# Antibody Fv substitutions against a PilZ domain-containing protein

Target, a PilZ domain-containing protein from Nitrospirota: MIECREHPRIPLELQVFFSTAGHTEIREGTTFDISAGGCAVTSSTPVNPGAGVRLLIRATDLGSPITVHAASVRWARYGEFGVEFLNLTDLDRSRLSRLLHVVAPRSSPRN

Starting Fv (heavy chain H: and light chain L:, each numbered sequentially): VH: QVQLVQSGAEVKKPGASVKVSCKAFGYTFTRSYIHWVRQAPGQGLEWVGWILAGNGNTNYAQKFQGRVTMTRDTSISTAYMELSRLRSDDTAVYYCAREIRGYLKVDIWGQGTMVTVSS VL: DIQMTQSPSSVSASVGDRVTIACRASESVEFMLNWYQQRPGKAPQLLIYAAANLQSGVPSRFSGSGSGTDFTLTINSLQPEDFATYYCQQTDSAPFTFGGGTKLEIK

The two are predicted to dock like this:
Amino acid sequence: MIECREHPRIPLELQVFFSTAGHTEIREGTTFDISAGGCAVTSSTPVNPGAGVRLLIRATDLGSPITVHAASVRWARYGEFGVEFLNLTDLDRSRLSRLLHVVAPRSSPRN
Amino acid sequence: QVQLVQSGAEVKKPGASVKVSCKAFGYTFTRSYIHWVRQAPGQGLEWVGWILAGNGNTNYAQKFQGRVTMTRDTSISTAYMELSRLRSDDTAVYYCAREIRGYLKVDIWGQGTMVTVSS
Amino acid sequence: DIQMTQSPSSVSASVGDRVTIACRASESVEFMLNWYQQRPGKAPQLLIYAAANLQSGVPSRFSGSGSGTDFTLTINSLQPEDFATYYCQQTDSAPFTFGGGTKLEIK
């Protein structure tokens, strides 16, 4: 299943920690884009499309990591994978939104 | 306007090398893979490889390993493909095509560069 | 290498017809399958990506379906500008192989 995004995708490299369903071991990766609804990650740890994951996204020094309690792997290839976020608290959703608003590239102005 | 503009046609003798350029316009070059695809006259499409413009990492089809080198110059948003030890069956149009990382689509193609290898 | 088998290799059809082109992968490519249109002397143009997603600017008479190993491109109500060669390509694992093409000709 391929991620269809209606949210702007922001090129942003953040450290991410994740675990796959059925495993407690924490794996490490780096995002290469993030949106309000998902992110893409580079990692040496293989994942399968359709897998459920939990993600901890290390934001800037201004706060604790953003926790994605449930996400689904939409695609995986080249040592890269994309996820759709399924479960964030309202707090973490707000924190994600603020992160994306602060660092969003100026590719075209709104209005 | 997002586009890829390739260098002009080349005529080469067997045993020579050719270097084709692909200049990107209208988007952030370093966010993309640049794929190279060739098409011999009257034939189908054949994938040669890609380069990730941001870091220079490459992936080549095994058929071309050892003969192809892909590079880029980020200061001028240009990708290059060099094919060495040319033979007559390398005669083809060579296309570059972009894929923005994570978008999963090869959406913008260059106009193609005809490379003719003849004695 | 994943082999992509495309059928038919050519088809002759009339304006207004419905045309279906098949693409089969030798092993699963999940949804990583693109469709392209190529007019003579021109570069390929993306029609469908990730099996079923219509590229921006492509008419809605084009649609894609399938997953795993079996994929279909459908053209509803064929138009004069649709006479071209069509290619599938898997982008799941390198080398990102293409099907052999389907030439669509006017009857």

Every structure and effect reported here was predicted computationally rather than measured.

## The heavy-chain loops and CDR-L3

The first candidate combined H:Y103W and H:L104W in CDR-H3, and the modeled complex suggested looser binding than for the starting design. That design remained the parent, the best so far and the basis for the next candidate. H:Tyr103 had rested against target Arg9, and H:Leu104 against target Ile2 and Trp75. The variant could not be placed reliably, so crowding by the adjacent tryptophans was only a possible explanation.

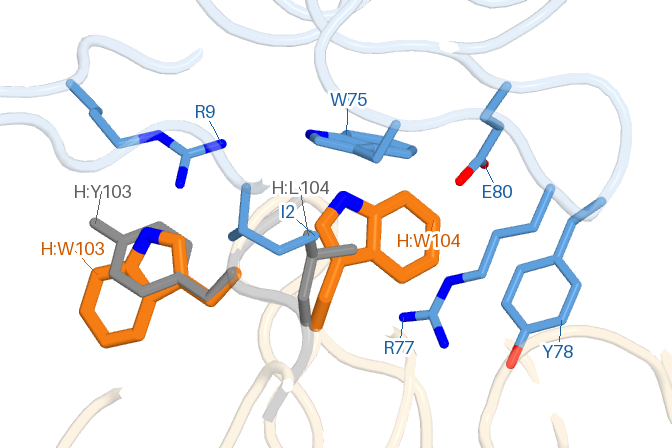
H:Y103W and H:L104W overlaid on the parent pose near target Ile2, Arg9 and Trp75, with old side chains gray, new ones orange and target residues blue. The close-ups each come from a single predicted structure, whose polar contacts are dashed; some don't hold up in repeat predictions, and the text doesn't count them.

The model said that H:R31E in CDR-H1 with H:E99W in CDR-H3 weakened the interface. In the parent, H:Arg31 lay against target Pro11 and H:Glu99 formed a salt bridge with target Arg77. No dependable pose emerged. Tryptophan cannot form that bridge, a plausible cost, although the charge reversal at H:31 may also have contributed.

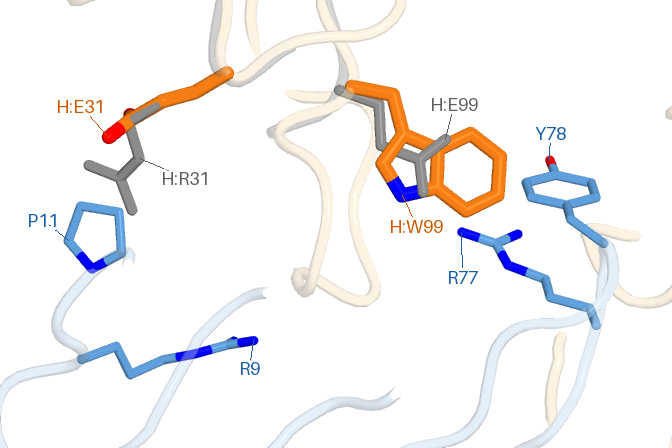
H:R31E and H:E99W overlaid on the parent pose, with target Pro11 and Arg77.

The L:T91D variant, altered in CDR-L3, looked like a worse binder than the parent in the prediction. L:Thr91 had made a backbone hydrogen bond with target Arg77. An acid near arginine might seem attractive, but a salt bridge needs suitable geometry, and burying a carboxylate is costly. The variant's placement was too uncertain to establish a cause.

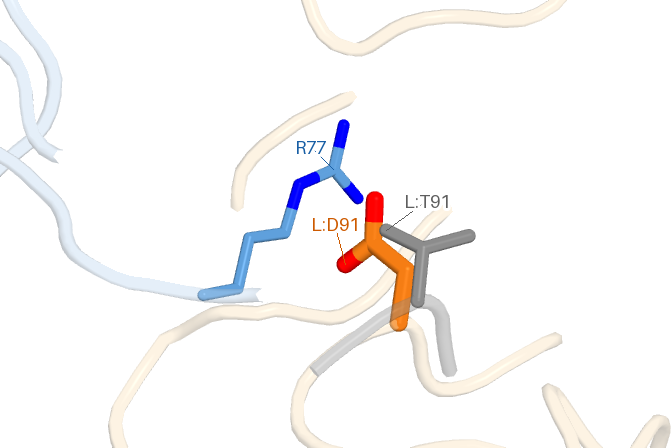
L:T91D overlaid on the parent pose beside target Arg77.

The predicted effect of H:Y103D on binding was positive, and this candidate became the parent. Where the CDR-H3 tyrosine had simply leaned on target Arg9, aspartate formed salt bridges with target Arg5, Arg9 and Arg110. This basic cluster apparently suited a negative charge better than an aromatic ring. Elsewhere, H:Arg101 gained a backbone hydrogen bond to target Arg9, while L:Glu30 lost contact with target Pro49.

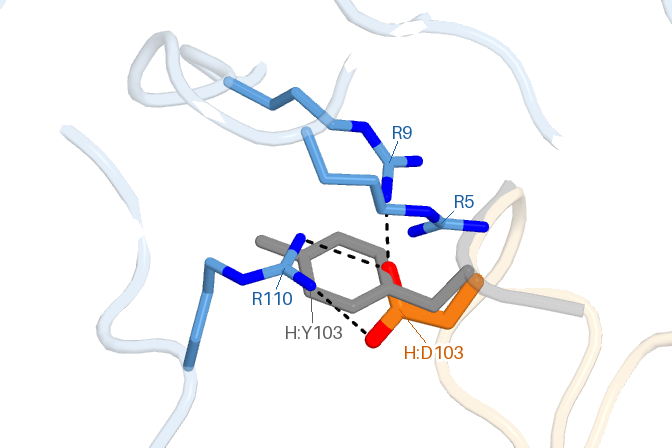
H:Y103D with target Arg5, Arg9 and Arg110.

For the H:D103S variant, the interface was predicted to bind far worse. Serine is small and polar but cannot replace aspartate's salt bridges to the target arginines, and the model found no convincing arrangement for it. This implied that the previous gain came from charge, beyond merely removing a bulky ring.

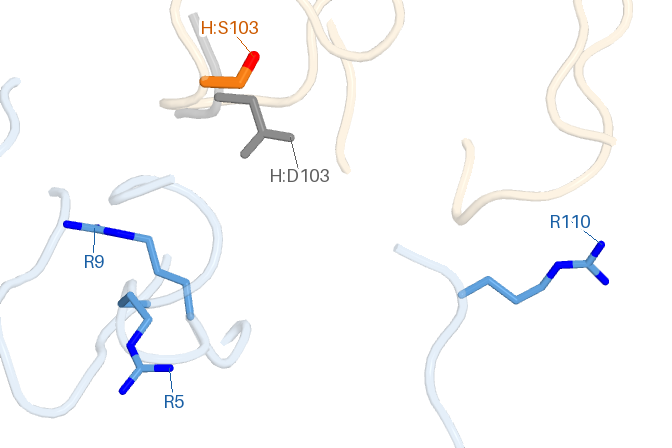
H:D103S with target Arg5, Arg9 and Arg110.

Modeling suggested that H:R101K, also in CDR-H3, greatly loosened binding. Besides its backbone bond to target Arg9, H:Arg101 had lain against target Phe32, hydrogen-bonded to target Thr42 and paired with target Glu80. The lysine variant kept the charge but had no trustworthy pose. Arginine's flat guanidinium group, with its several hydrogen-bond donors, was probably needed to serve these partners together.

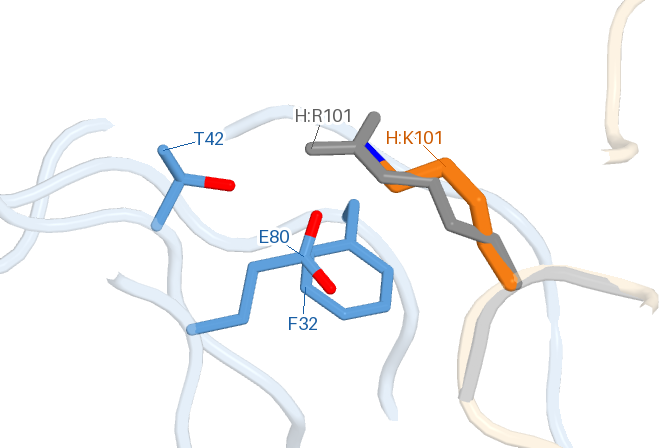
H:R101K with target Phe32, Thr42 and Glu80.

According to the model, H:E99N weakened the interface severely. Asparagine is shorter than glutamate and neutral, so it could not preserve the salt bridge to target Arg77. Although the new contacts were unresolved, this single substitution pointed to a need for the acid, consistent with the earlier candidate containing H:E99W.

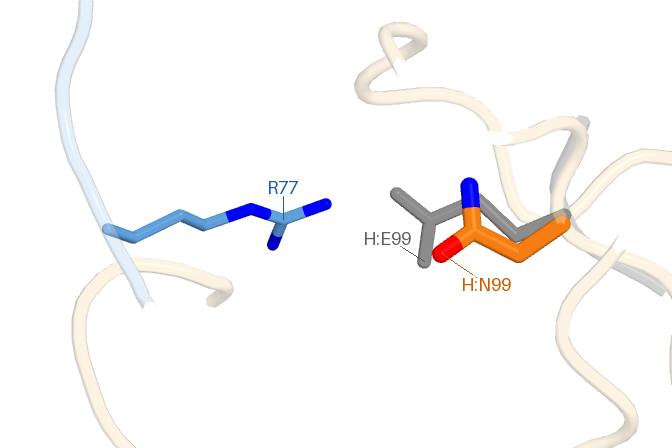
H:E99N overlaid on the parent pose beside target Arg77.

## Around target Trp75 and Tyr78

The candidate carrying H:L104Y and, in CDR-L3, L:F96W looked like a far worse binder when modeled. H:Leu104 had sat against target Trp75, and L:Phe96 against target Tyr78. Larger side chains may not have fitted beside these rings, but the variant could not be positioned with confidence and neither substitution was tested alone.

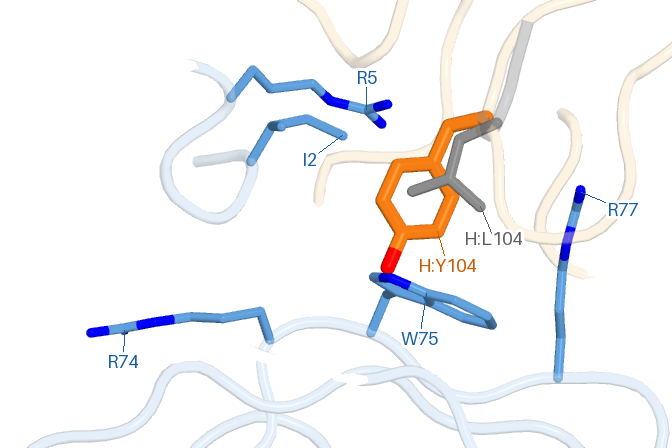
H:L104Y overlaid on the parent pose near target Arg74, Trp75 and Arg77.

The computed effect of H:Y33R in CDR-H1 with the framework substitution L:Y49L was strongly negative. H:Tyr33 had contacted target Tyr78 and hydrogen-bonded to target Glu80, whereas L:Tyr49 had no consistent target partner. That made the heavy-chain change the likelier cause, though the model settled on no pose and an indirect framework effect remained possible.

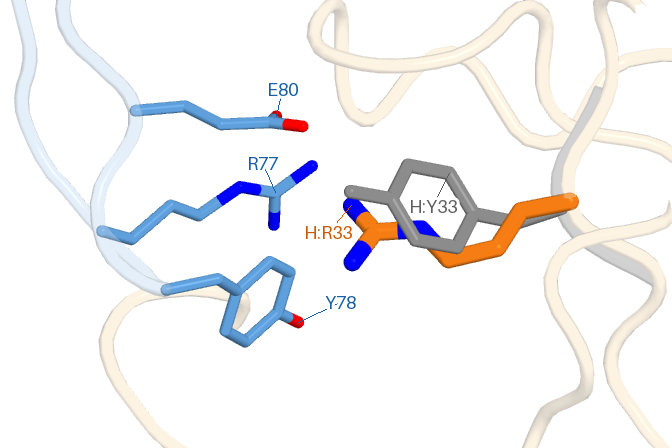
H:Y33R overlaid on the parent pose near target Arg77, Tyr78 and Glu80.

## The rim and CDR-H1

For the H:Y27N variant, the interface was predicted to bind about the same, and the parent was kept. The CDR-H1 tyrosine had only grazed target Asn111, and asparagine made no lasting contact. H:Tyr33 also lost its packing against target Tyr78. The ring at H:27 seemed to contribute little.

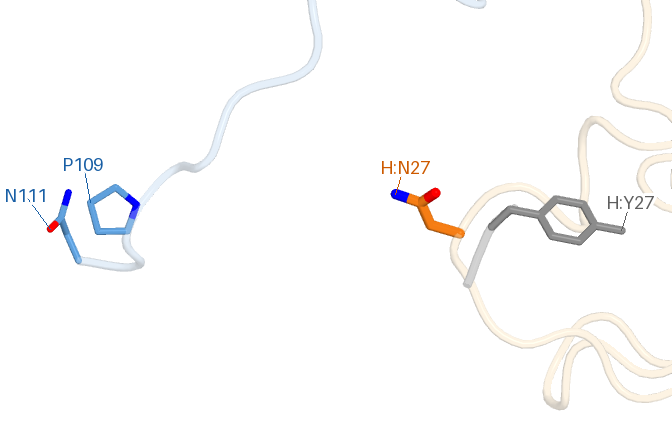
H:Y27N with target Pro109 and Asn111.

The modeled complex suggested that L:E30N in CDR-L1 with L:A52D in CDR-L2 tightened binding, and both were carried forward. Neither glutamate nor asparagine at L:30 engaged the target steadily. L:Asp52 brushed target Met1 and Ile2, where alanine had made no regular contact, and H:Tyr33 lost its contact with target Tyr78. These small changes did not explain the gain.

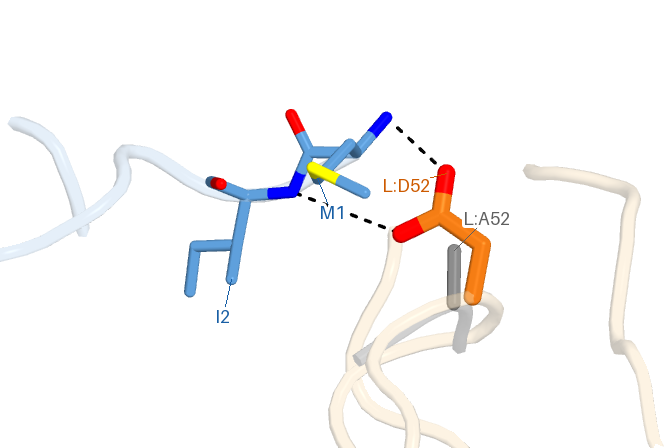
L:A52D with target Met1 and Ile2.

The model said that H:R31L with L:F96L strengthened the interface, making this candidate the parent. The leucines kept their predecessors' partners, target Pro11 for H:31 and target Tyr78 for L:96. The pose shifted, however, and H:Tyr33 again met target Tyr78. Leucine may have matched the nonpolar proline better, or the smaller residue at L:96 may have let the chains settle differently. The contributions could not be separated.

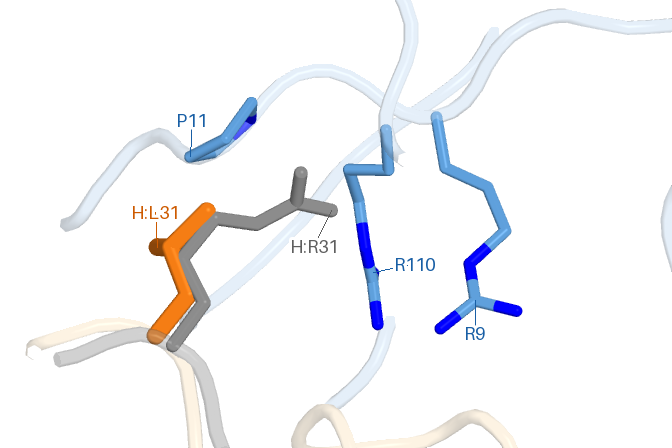
H:R31L with target Arg9, Pro11 and Arg110.

## The target surface from Trp75 to Glu80

The variant combining H:Y33T and L:T91S looked like a far worse binder than the parent in the prediction. L:Ser91 retained threonine's hydrogen bonds to target Arg77, including the backbone one. H:Thr33, by contrast, lost both the packing against target Tyr78 and the bond to target Glu80. Its short reach was the more likely problem.

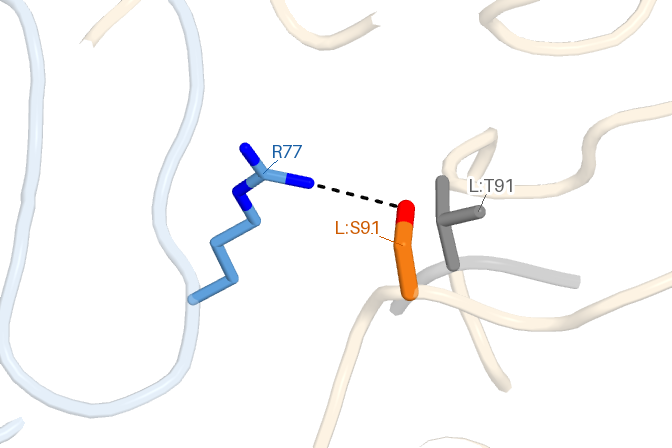
L:T91S with target Arg77.

The predicted effect of L:A50F in CDR-L2 with L:T91W was sharply negative. L:Phe50 reached target Met1 and Ile2, where the parent's alanine had no stable contact. L:Trp91 lay against target Arg77 but gave up the hydrogen bonds to it, and L:Phe31 lost contact with target Trp75. The added nonpolar contact apparently did not repay those losses, though either substitution could have been responsible.

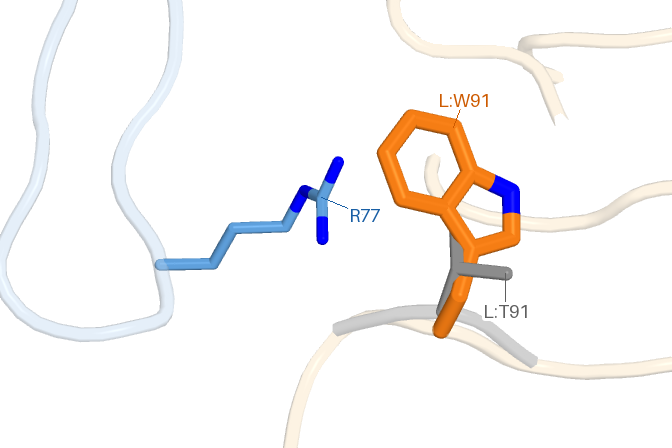
L:T91W with target Arg77.

With H:L104R, the modeled interface bound worse. Arginine rested on target Trp75 just as leucine had, so the contacts alone gave no reason. A positive charge near target Arg74 and Arg77 may have been unfavorable. Leucine may also simply have fitted best, in keeping with the earlier candidates that put tryptophan or tyrosine here.

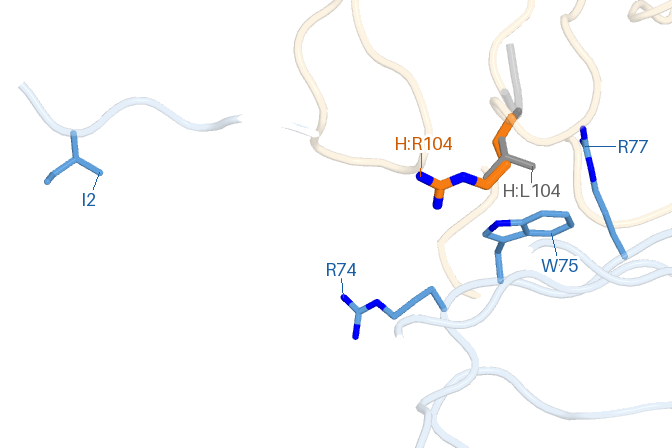
H:L104R with target Ile2, Arg74, Trp75 and Arg77.

Modeling suggested that L:M32L in CDR-L1 with L:L96V tightened binding, and the pair entered the parent. Both local contacts became lighter. L:Met32 had packed against target Trp75, while leucine only skimmed target Trp75 and Arg77, and L:Val96 scarcely reached target Tyr78. Elsewhere, H:Thr28 gained contact with target Ser108 and H:Arg98 hydrogen-bonded to the backbone of target Asn111, while H:Arg101 lost its backbone bond to target Arg9. Shorter light-chain residues may have helped the heavy chain engage the target's C-terminal loop.

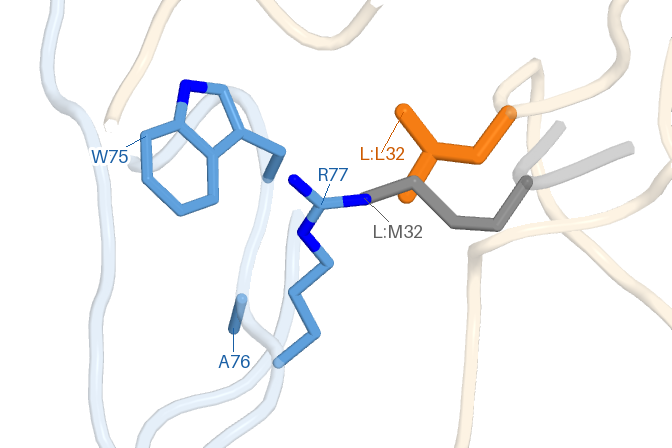
L:M32L with target Trp75, Ala76 and Arg77.

According to the model, H:Y33F with H:L104I greatly weakened the interface. H:Ile104 kept leucine's contact with target Trp75 and added target Arg77. H:Phe33, lacking the hydroxyl, lost the hydrogen bond to target Glu80 and made only glancing contact with that residue and target Tyr78. H:Arg98 also lost its bond to target Asn111. The missing hydroxyl was the likeliest cause, although isoleucine's different branching could have mattered.

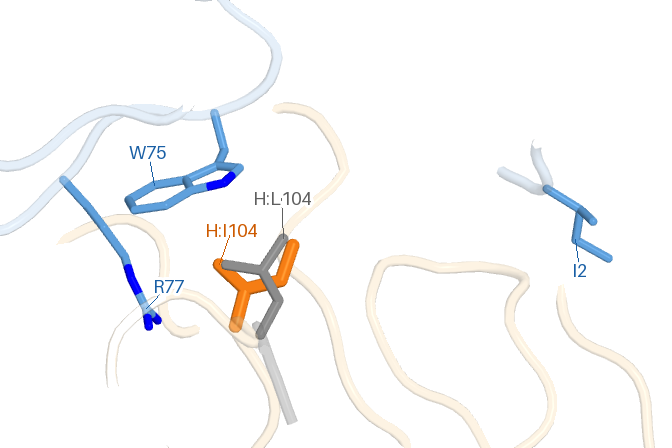
H:L104I with target Ile2, Trp75 and Arg77.

## The whole interface

The best design was the candidate that added L:M32L and L:L96V, and it was predicted to bind far better than the start. Relative to the starting Fv, it carried H:R31L, H:Y103D, L:E30N, L:M32L, L:A52D and L:F96V.

Final Fv: VH: QVQLVQSGAEVKKPGASVKVSCKAFGYTFTLSYIHWVRQAPGQGLEWVGWILAGNGNTNYAQKFQGRVTMTRDTSISTAYMELSRLRSDDTAVYYCAREIRGDLKVDIWGQGTMVTVSS VL: DIQMTQSPSSVSASVGDRVTIACRASESVNFLLNWYQQRPGKAPQLLIYAADNLQSGVPSRFSGSGSGTDFTLTINSLQPEDFATYYCQQTDSAPVTFGGGTKLEIK

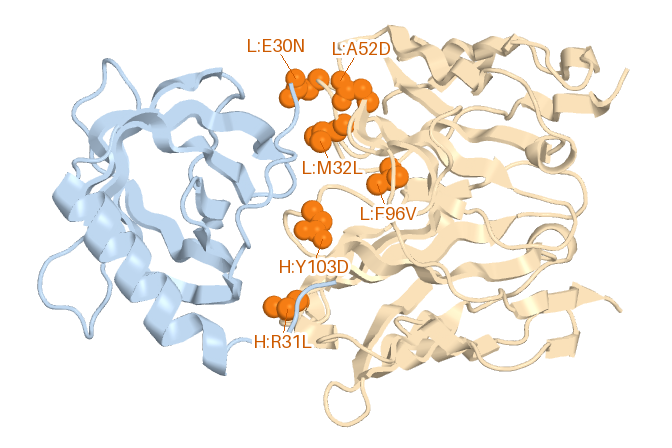
The final complex, with the target pale blue, the binder pale orange and side chains that differ from the start as orange spheres.

The predictions favored a CDR-H3 with closely matched charges: aspartate at H:103 for target Arg9 and Arg110, glutamate at H:99 for target Arg77, and arginine at H:101 for target Phe32 and Glu80. Beside these, they favored leucine at H:104 against target Trp75 and a small, neutral threonine at L:91, hydrogen-bonded to target Arg77. Each preference was supported by a single substitution.

Evidence elsewhere came from paired substitutions and was less direct. It favored tyrosine at H:33, offering a ring to target Tyr78 and a hydroxyl to target Glu80. It also favored modest aliphatic side chains at H:31, L:32 and L:96, near target Pro11, Trp75 and Tyr78 respectively.

The predictions argued against neutralizing the acids at H:99 and H:103, exchanging H:Arg101 for lysine, replacing H:Tyr33, or putting bulky or charged residues at H:104 and L:91. Even conservative substitutions accompanied large predicted losses when they removed a group that made a specific polar contact.